Student: What is the target, and where does the antibody sit on it?

Tutor: It is a bulb-type lectin domain-containing protein from Mucilaginibacter, possibly just one domain of it. The site spans strands and loops and mixes aromatic, polar and charged side chains.

Student: Here is the target sequence: MRYTIDLNKITLANGYSIEFNYKIKKTLTVHDVVIIVIDPPYDVIYNYNVFAISLTGDFLWRIGEIGSYCWESDHCPYVEAIVNENHELVLFNWCDTAVIVNYQTGQVIRTYQTK

And here is the starting antibody Fv: VH: QVQLQQSDAELVKPGASVKISCKASGYTFTGHSIHWVKQKPEQGLEWIGYIDPGDGQTKYNEKFKGKATLTADKSSSTAYMQLNSLTSEDSAVYFCKMGDLGYWGQGTTLTVSS VL: DIVMTQSQKFMSTSLGNRVSVTCKASQNIFKDLAWFQQKPGQSPKTLIYSASKRHSGVPDRFTGSGSGTDFTLTINNVQSEDLAEYFCQQTFLIPHTFGGGTKLEIK

The two are predicted to dock like this:
Amino acid sequence: MRYTIDLNKITLANGYSIEFNYKIKKTLTVHDVVIIVIDPPYDVIYNYNVFAISLTGDFLWRIGEIGSYCWESDHCPYVEAIVNENHELVLFNWCDTAVIVNYQTGQVIRTYQTK
Amino acid sequence: QVQLQQSDAELVKPGASVKISCKASGYTFTGHSIHWVKQKPEQGLEWIGYIDPGDGQTKYNEKFKGKATLTADKSSSTAYMQLNSLTSEDSAVYFCKMGDLGYWGQGTTLTVSS
Amino acid sequence: DIVMTQSQKFMSTSLGNRVSVTCKASQNIFKDLAWFQQKPGQSPKTLIYSASKRHSGVPDRFTGSGSGTDFTLTINNVQSEDLAEYFCQQTFLIPHTFGGGTKLEIK
């Protein structure tokens, strides 16, 4: 058991814990990186809601913008994270956009519409 | 015109409880969280916690668990903070704040006189 | 808890000058930082959120910059009404901690 989740809080095997602003919706481990998707309330614009931490609790990266200002005025938080057939980390937002990111750095590689 | 109107200053004895109100107007009350902040002279600002009036979810700074209880009344668009077992360390100005937009109430001065 | 440090408690300047108020976080908070202004006898007022975005109605002479651990509020063309204390606050992790404040005096 590498970590446990309790609402907003993740507790790692070394006993270190992090309490996020909102509930943790999903976690996904990619090698030694824990990807965390936060579940913001409907009335809050919180679109940069994906974080990556190490197994010891160090923050590695947070998802950034995926284009010039396209998400600042809309409720498009991420809702899902997977590893695809090409071993890429893919994040899906509420606004039908898939975002492929480097799991080590959080750099956005490319995006596509999921309809 | 967003406005957060707080209740009047309180003078209370040690060991008592007090309930400070924060009445919201000019926006949809259930659409935004209400945060509470403590300010002592020369000691700066401390975040106490928040309440989401939509679903009643609260989060507290661990330092204030057991000291502060946050509630909200949708029908009156009013958030409340109850402070229990008061001591002189609780003497401060307390603010409510609309989390997303950063609008602040005018503050409520609490004096705990032994 | 994330400690927010404002290393200068007092700053003094003249009208029209540029001043910079600094804030350092004890760990990476990305851009989840706000700046507040508190004038004597008043409640705080939000100036900057998300490290660099001005709140509604805030004059252009207030700018925020930085990310990670080092943040700066810059006040250009200082006006007499800028006499106040300035606080940073991180909103990255609970508890949402504040800096100790920087009092700006205008000669």
């Amino acid at each position: 058991m590498r970590y446990t989740i309790d609402l907003n809080k993740i507790t790692l095997a070394n006993g270190y814990s992090i309490e996020f602003n909102y509930k943790i919706k999903k976690t996904l481990t990619v090698h030694d990186v824990v990807i965390i998707v936060i579940d913001p309330p409907y009335d809050v614009i919180y679109n940069y809601n994906v974080f990556a931490i190490s197994l010891t609790g160090d923050f590695l990266w947070r998802i950034g913008e995926i284009g010039s200002y396209c998400w600042e005025s809309d409720h498009c938080p991420y809702v899902e994270a997977i590893v695809n057939e090409n071993h890429e980390l893919v994040l899906f937002n509420w606004c039908d956009t898939a975002v492929i990111v480097n799991y080590q750095t959080g750099q956005v590689i490319r995006t596509y519409q999921t309809k | 015109q967003v406005q957060l109107q707080q209740s009047d200053a309180e003078l209370v004895k040690p060991g008592a409880s007090v309930k400070i109100s924060c009445k919201a107007s000019g926006y949809t009350f259930t659409g935004h969280s209400i945060h509470w902040v403590k300010q002592k002279p020369e000691q700066g600002l401390e975040w106490i916690g928040y309440i989401d009036p939509g679903d009643g979810q609260t989060k507290y700074n661990e330092k204030f668990k057991g000291k502060a209880t946050l509630t909200a009344d949708k029908s009156s668009s009013t958030a409340y903070m109850q402070l229990n077992s008061l001591t002189s360390e609780d003497s401060a100005v307390y603010f409510c704040k609309m989390g997303d937009l950063g609008y602040w109430g005018q503050g409520t001065t609490l004096t705990v006189s032994s | 808890d994330i400690v927010m440090t404002q290393s200068q408690k007092f700053m003094s300047t003249s009208l029209g000058n540029r001043v910079s108020v600094t804030c350092k976080a004890s760990q990476n908070i990305f851009k989840d930082l706000a700046w507040f202004q508190q004038k004597p006898g008043q409640s705080p007022k939000t100036l900057i959120y998300s490290a660099s975005k001005r709140h509604s109605g805030v004059p252009d002479r207030f700018t925020g910059s930085g990310s990670g651990t080092d943040f700066t509020l810059t006040i250009n063309n200082v006006q007499s009404e800028d006499l106040a204390e300035y606080f940073c606050q991180q909103t990255f992790l609970i508890p949402h901690t504040f800096g100790g404040g920087t009092k700006l005096e205008i000669k």

Tutor: We number each chain sequentially. HC and LC mark the antibody's heavy and light chains, and other residues are the target's. All structures and effects on binding here are computed, not measured in a laboratory.

Student: Does the LC L93H variant bind more tightly than the starting design?

Tutor: No, predicted binding is weaker. LC L93, in CDR-L3, rests against target I18, F20 and F59. Histidine gives no reliable pose, probably because its polar ring suits that greasy patch poorly.

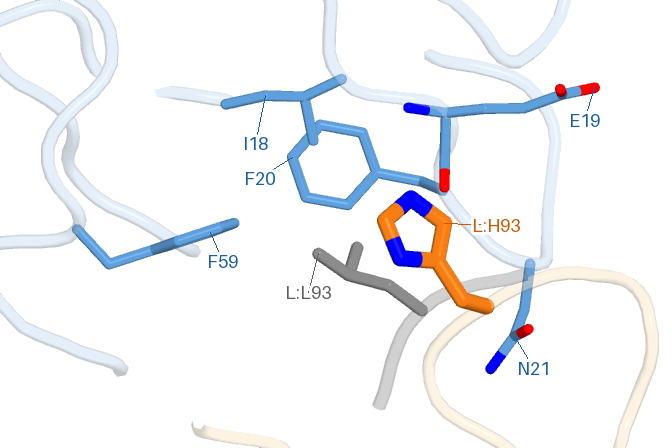
LC L93H near target I18, F20 and F59, with the old side chain gray, the new one orange and the target blue. Throughout, dashed lines are the polar contacts of just the one model drawn; the discussion ignores those that don't recur across predictions.

Student: Would LC F92T/I94Q be worth keeping?

Tutor: No, modelled binding declines. In the same loop, LC F92 lies against target F51 and F59, and LC I94 against N21. With both made polar, the complex becomes uncertain. Lost hydrophobic contact is plausible, but either replacement could be responsible.

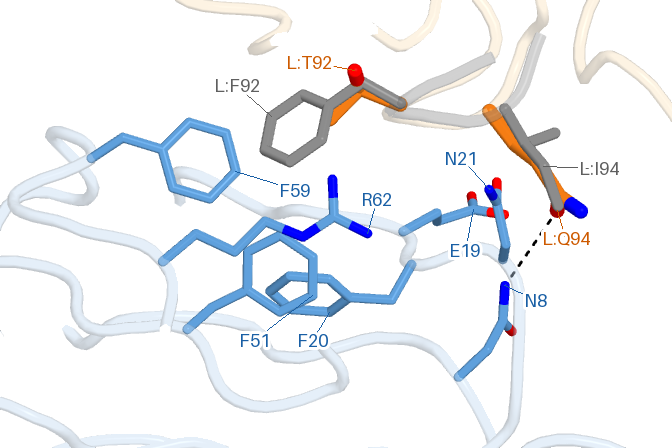
LC F92T/I94Q near target N21, F51 and F59.

Student: Does LC I94G make the binder stickier?

Tutor: No, it is predicted to be less sticky, with no dependable pose. Glycine removes the side chain touching target N21 and may also loosen the loop.

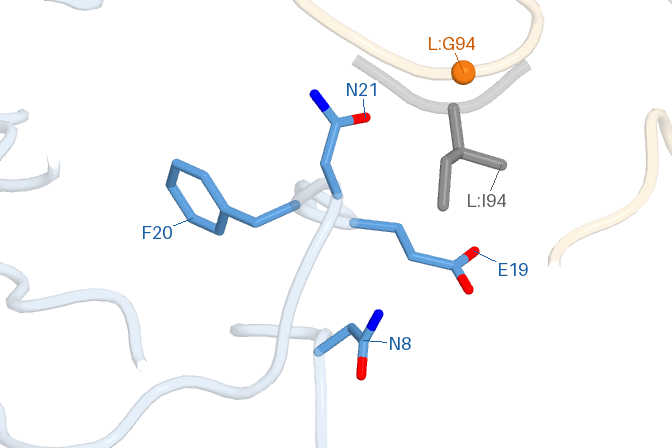
LC I94G near target E19, F20 and N21.

Student: True or false: HC G31M binds less tightly than the starting design.

Tutor: False; computed binding is roughly equal. The CDR-H1 glycine only grazes target D43. Methionine makes fuller contact, but a nonpolar chain probably gains little against a carboxylate. We leave it out.

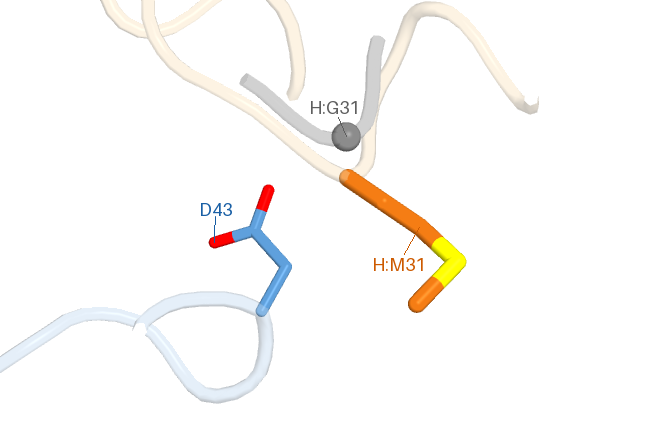
HC G31M beside target D43.

Student: Should I expect LC F92Q to leave binding intact, or change it?

Tutor: Expect a change for the worse. The phenylalanine nestles against target F51 and F59, whereas glutamine leaves the placement in doubt. Those rings appear to need a nonpolar partner.

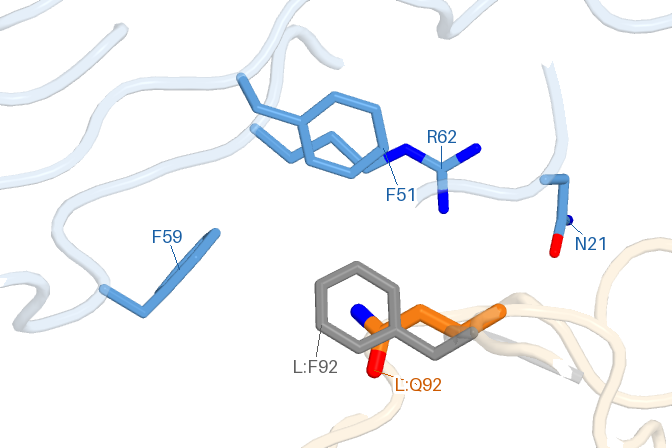
LC F92Q near target F51 and F59.

Student: Is HC G31K with LC F92L a neutral change?

Tutor: No, it is predicted to be beneficial, and this variant becomes the current lead. HC K31 lies against target D43, where a positive charge may help, and LC L92 keeps the contacts with F51 and F59. LC F30 now reaches F51 and LC I94 gains a backbone hydrogen bond with E19, while HC D100 loses touch with V44. Neither replacement can take sole credit.

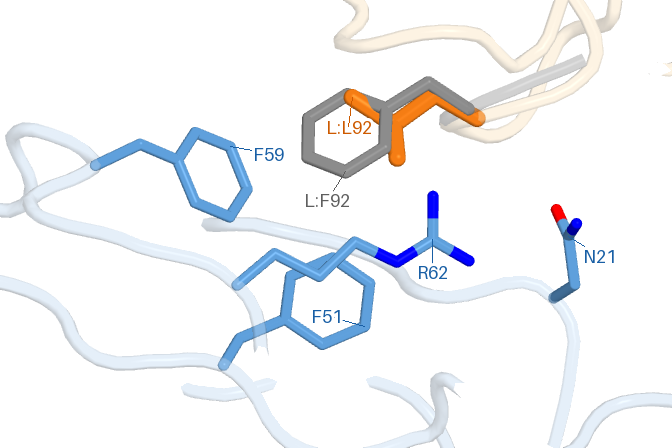
LC F92L near target F51 and F59.

Student: Does LC D32S bind more tightly than the current lead?

Tutor: No, modelled binding is much weaker. LC D32, in CDR-L1, forms a salt bridge with target R62. Serine is short and uncharged and yields no trustworthy pose, suggesting that the charge pair anchors the complex.

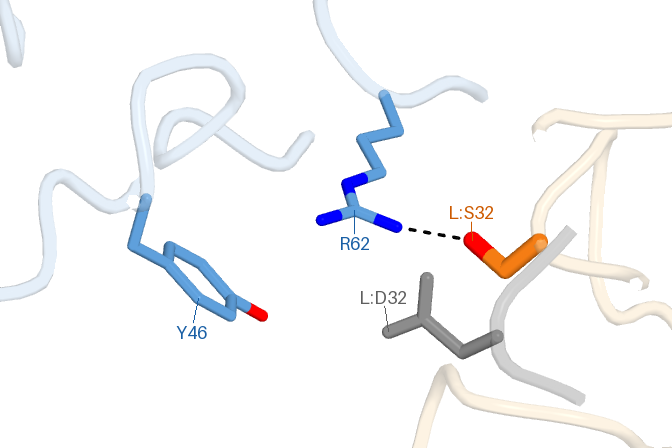
LC D32S near target Y46 and R62.

Student: Would LC D32E be worth adopting?

Tutor: Yes, predicted binding improves, so it joins the current lead. Glutamate preserves the salt bridge and also lies against target R62. Its extra methylene probably lets it meet the arginine more comfortably.

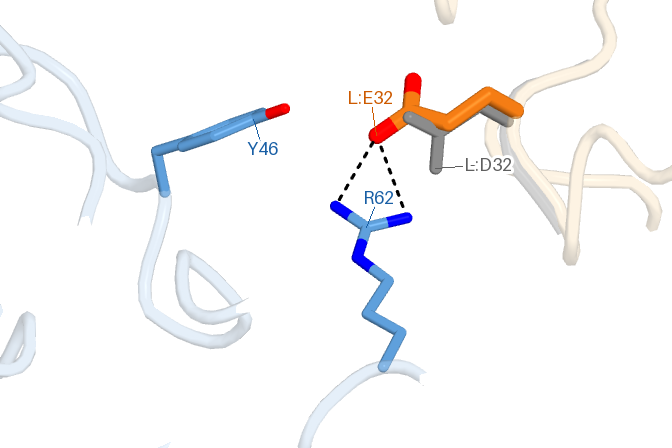
LC D32E near target Y46 and R62.

Student: Does LC T91S/L92V make it stickier?

Tutor: No, it is far less sticky in the prediction, and its position is uncertain. LC T91 hydrogen-bonds to target N21 through its backbone, and LC L92 touches F51 and F59. Valine may be too short for those rings, or serine may support the loop less well; this pair cannot tell us which.

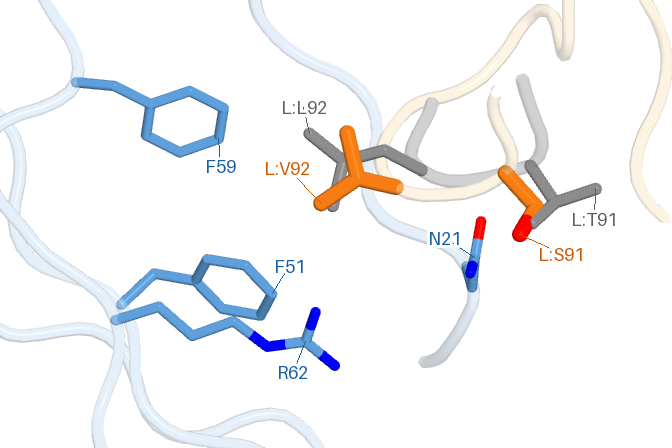
LC T91S/L92V near target N21, F51 and F59.

Student: True or false: LC H96L binds less tightly than the current lead.

Tutor: False; it is predicted to bind much more tightly and becomes the current lead. The CDR-L3 histidine hydrogen-bonds to target N21, while leucine simply fits against it. Elsewhere, HC H32 gains a hydrogen bond to D43, HC Y50 one to N8, and HC D55 a salt bridge with K23. Leucine may let the heavy chain settle better, outweighing the lost bond.

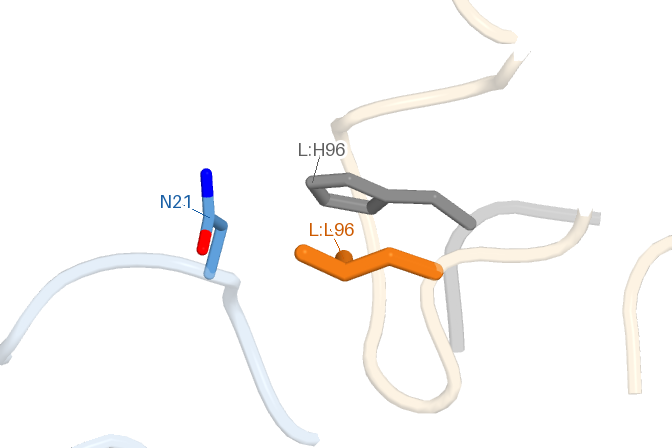
LC H96L beside target N21.

Student: Should I expect HC Y50A/D100N to preserve binding, or change it?

Tutor: Expect it to stay about intact, so the current lead stands. HC Y50, in CDR-H2, hydrogen-bonds to target N8 and the N21 backbone; alanine makes no lasting contact. In CDR-H3, asparagine keeps P41 but trades the Y22 hydrogen bond and V44 contact for a hydrogen bond to D43. HC K59 leaves N8 and E19 to bond with N21, and LC I94 loses F20. The new bonds may offset the losses.

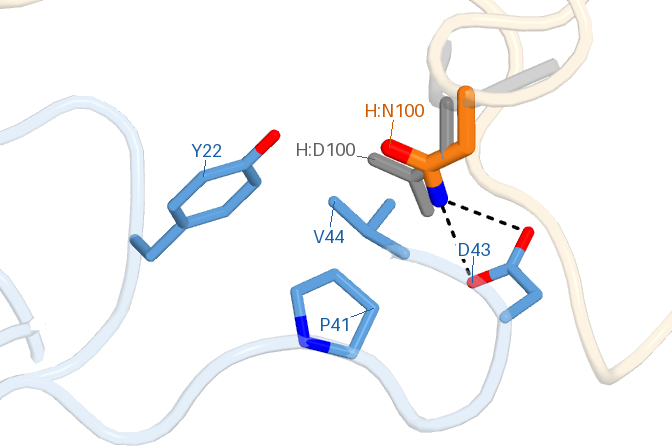
HC D100N near target Y22, P41, D43 and V44.

Student: Is LC K53T/I94S neutral for binding?

Tutor: No, it is strongly detrimental in the model. LC K53, in CDR-L2, by now only brushes target E72, and threonine has no stable contact. LC S94 retains the backbone bond and contact with E19 but loses isoleucine's hold on F20 and N21. HC Y50 also loses its bond to N21. The serine is my suspect, given the glycine result, though it is not isolated here.

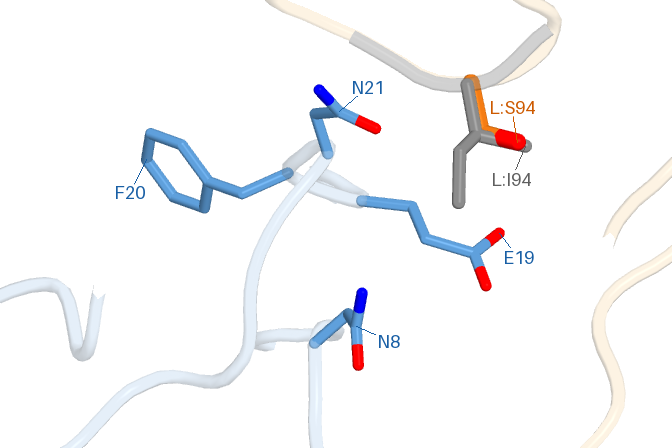
LC I94S near target E19, F20 and N21.

Student: Does HC L101F bind more tightly than the current lead?

Tutor: No, predicted binding is essentially unchanged, and we keep leucine. Neither side chain at this CDR-H3 position steadily touches the target. The hydrogen bond from HC H32 to D43 disappears with little apparent cost.

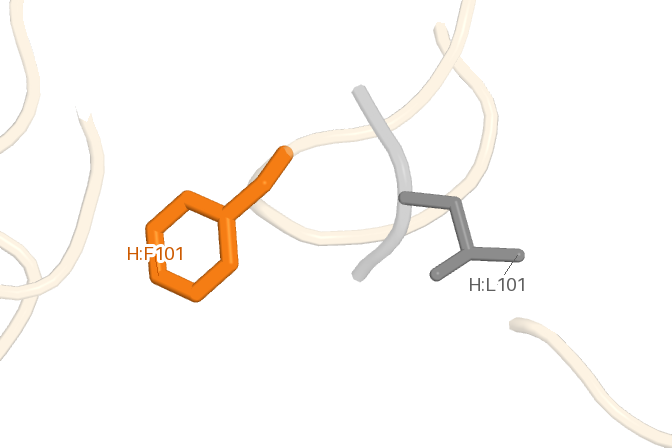
HC L101F, with the old binder overlaid on the new pose and no target residue close enough to draw.

Student: Would LC F30L/L96F be worth keeping?

Tutor: No, computed binding declines sharply and the pose shifts. LC F30, in CDR-L1, spans target F51, F59, W61 and R62; leucine loses F51 and R62 while picking up L60. LC F96 scarcely reaches N21. The heavy chain finds new contacts with I45 and Y22, but loses the three bonds that arrived with LC L96. The smaller residue at LC 30, the bulkier one at LC 96, or both may unseat it.

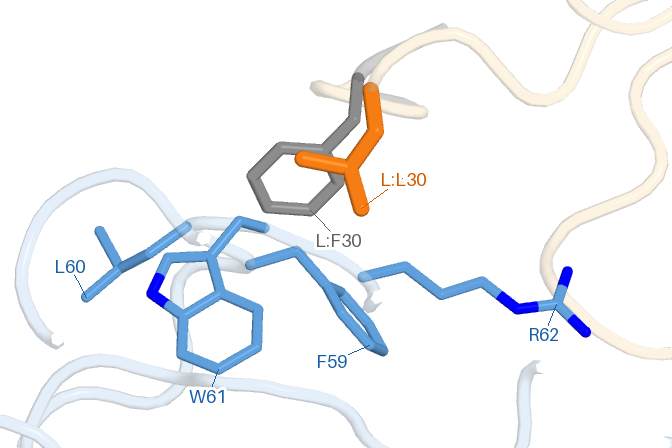
LC F30L near target F59, L60, W61 and R62, with the old binder overlaid on the new pose.

Student: Does LC L92D make the binder stickier?

Tutor: No, it is predicted to be much less sticky. Aspartate keeps the backbone bond with target N21 and adds a hydrogen bond to Y46 and a salt bridge with R62, but gives up leucine's contacts with F20, F51 and F59. LC F30 also loses F51 and W61, and LC E32 its bond to Y46. The polar gains, including a salt bridge from LC K53 to D74, apparently cannot replace that hydrophobic packing.

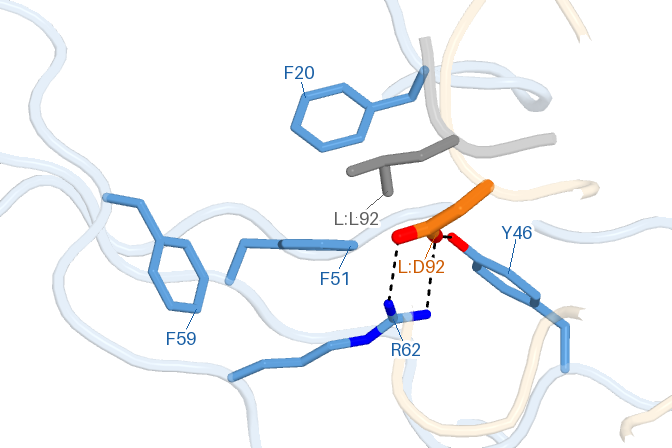
LC L92D near target F20, Y46, F51, F59 and R62.

Student: Which design comes out best overall?

Tutor: The one with HC G31K and LC D32E/F92L/H96L, which has a confidently modelled interface and far better predicted binding than the start. Its sequence is: VH: QVQLQQSDAELVKPGASVKISCKASGYTFTKHSIHWVKQKPEQGLEWIGYIDPGDGQTKYNEKFKGKATLTADKSSSTAYMQLNSLTSEDSAVYFCKMGDLGYWGQGTTLTVSS VL: DIVMTQSQKFMSTSLGNRVSVTCKASQNIFKELAWFQQKPGQSPKTLIYSASKRHSGVPDRFTGSGSGTDFTLTINNVQSEDLAEYFCQQTLLIPLTFGGGTKLEIK

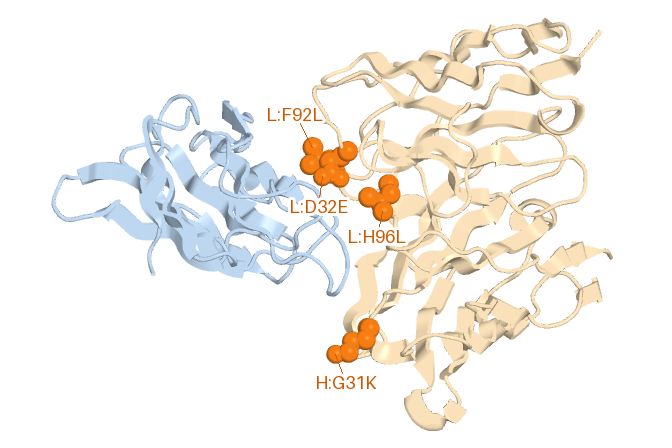
The final complex, with the target pale blue, the binder pale orange and the side chains that differ from the start as orange spheres.

Student: So what does this target want from a binder?

Tutor: The predictions favor hydrophobic light-chain residues over target I18, F20, F51, F59 and W61: leucine at LC 92 and 93, and probably phenylalanine at LC 30. They favor an acid at LC 32 facing R62, with glutamate ahead of aspartate. Around N21, they favor backbone hydrogen bonds from LC 91 and 92, isoleucine at LC 94 and leucine at LC 96.

The heavy chain adds polar contacts, including salt bridges from HC D52 and D55 to K23, and seems more tolerant at the positions varied. The predictions argue against polar or charged residues at LC 92 and 93, stripping the side chain from LC 94, and removing the charge at LC 32.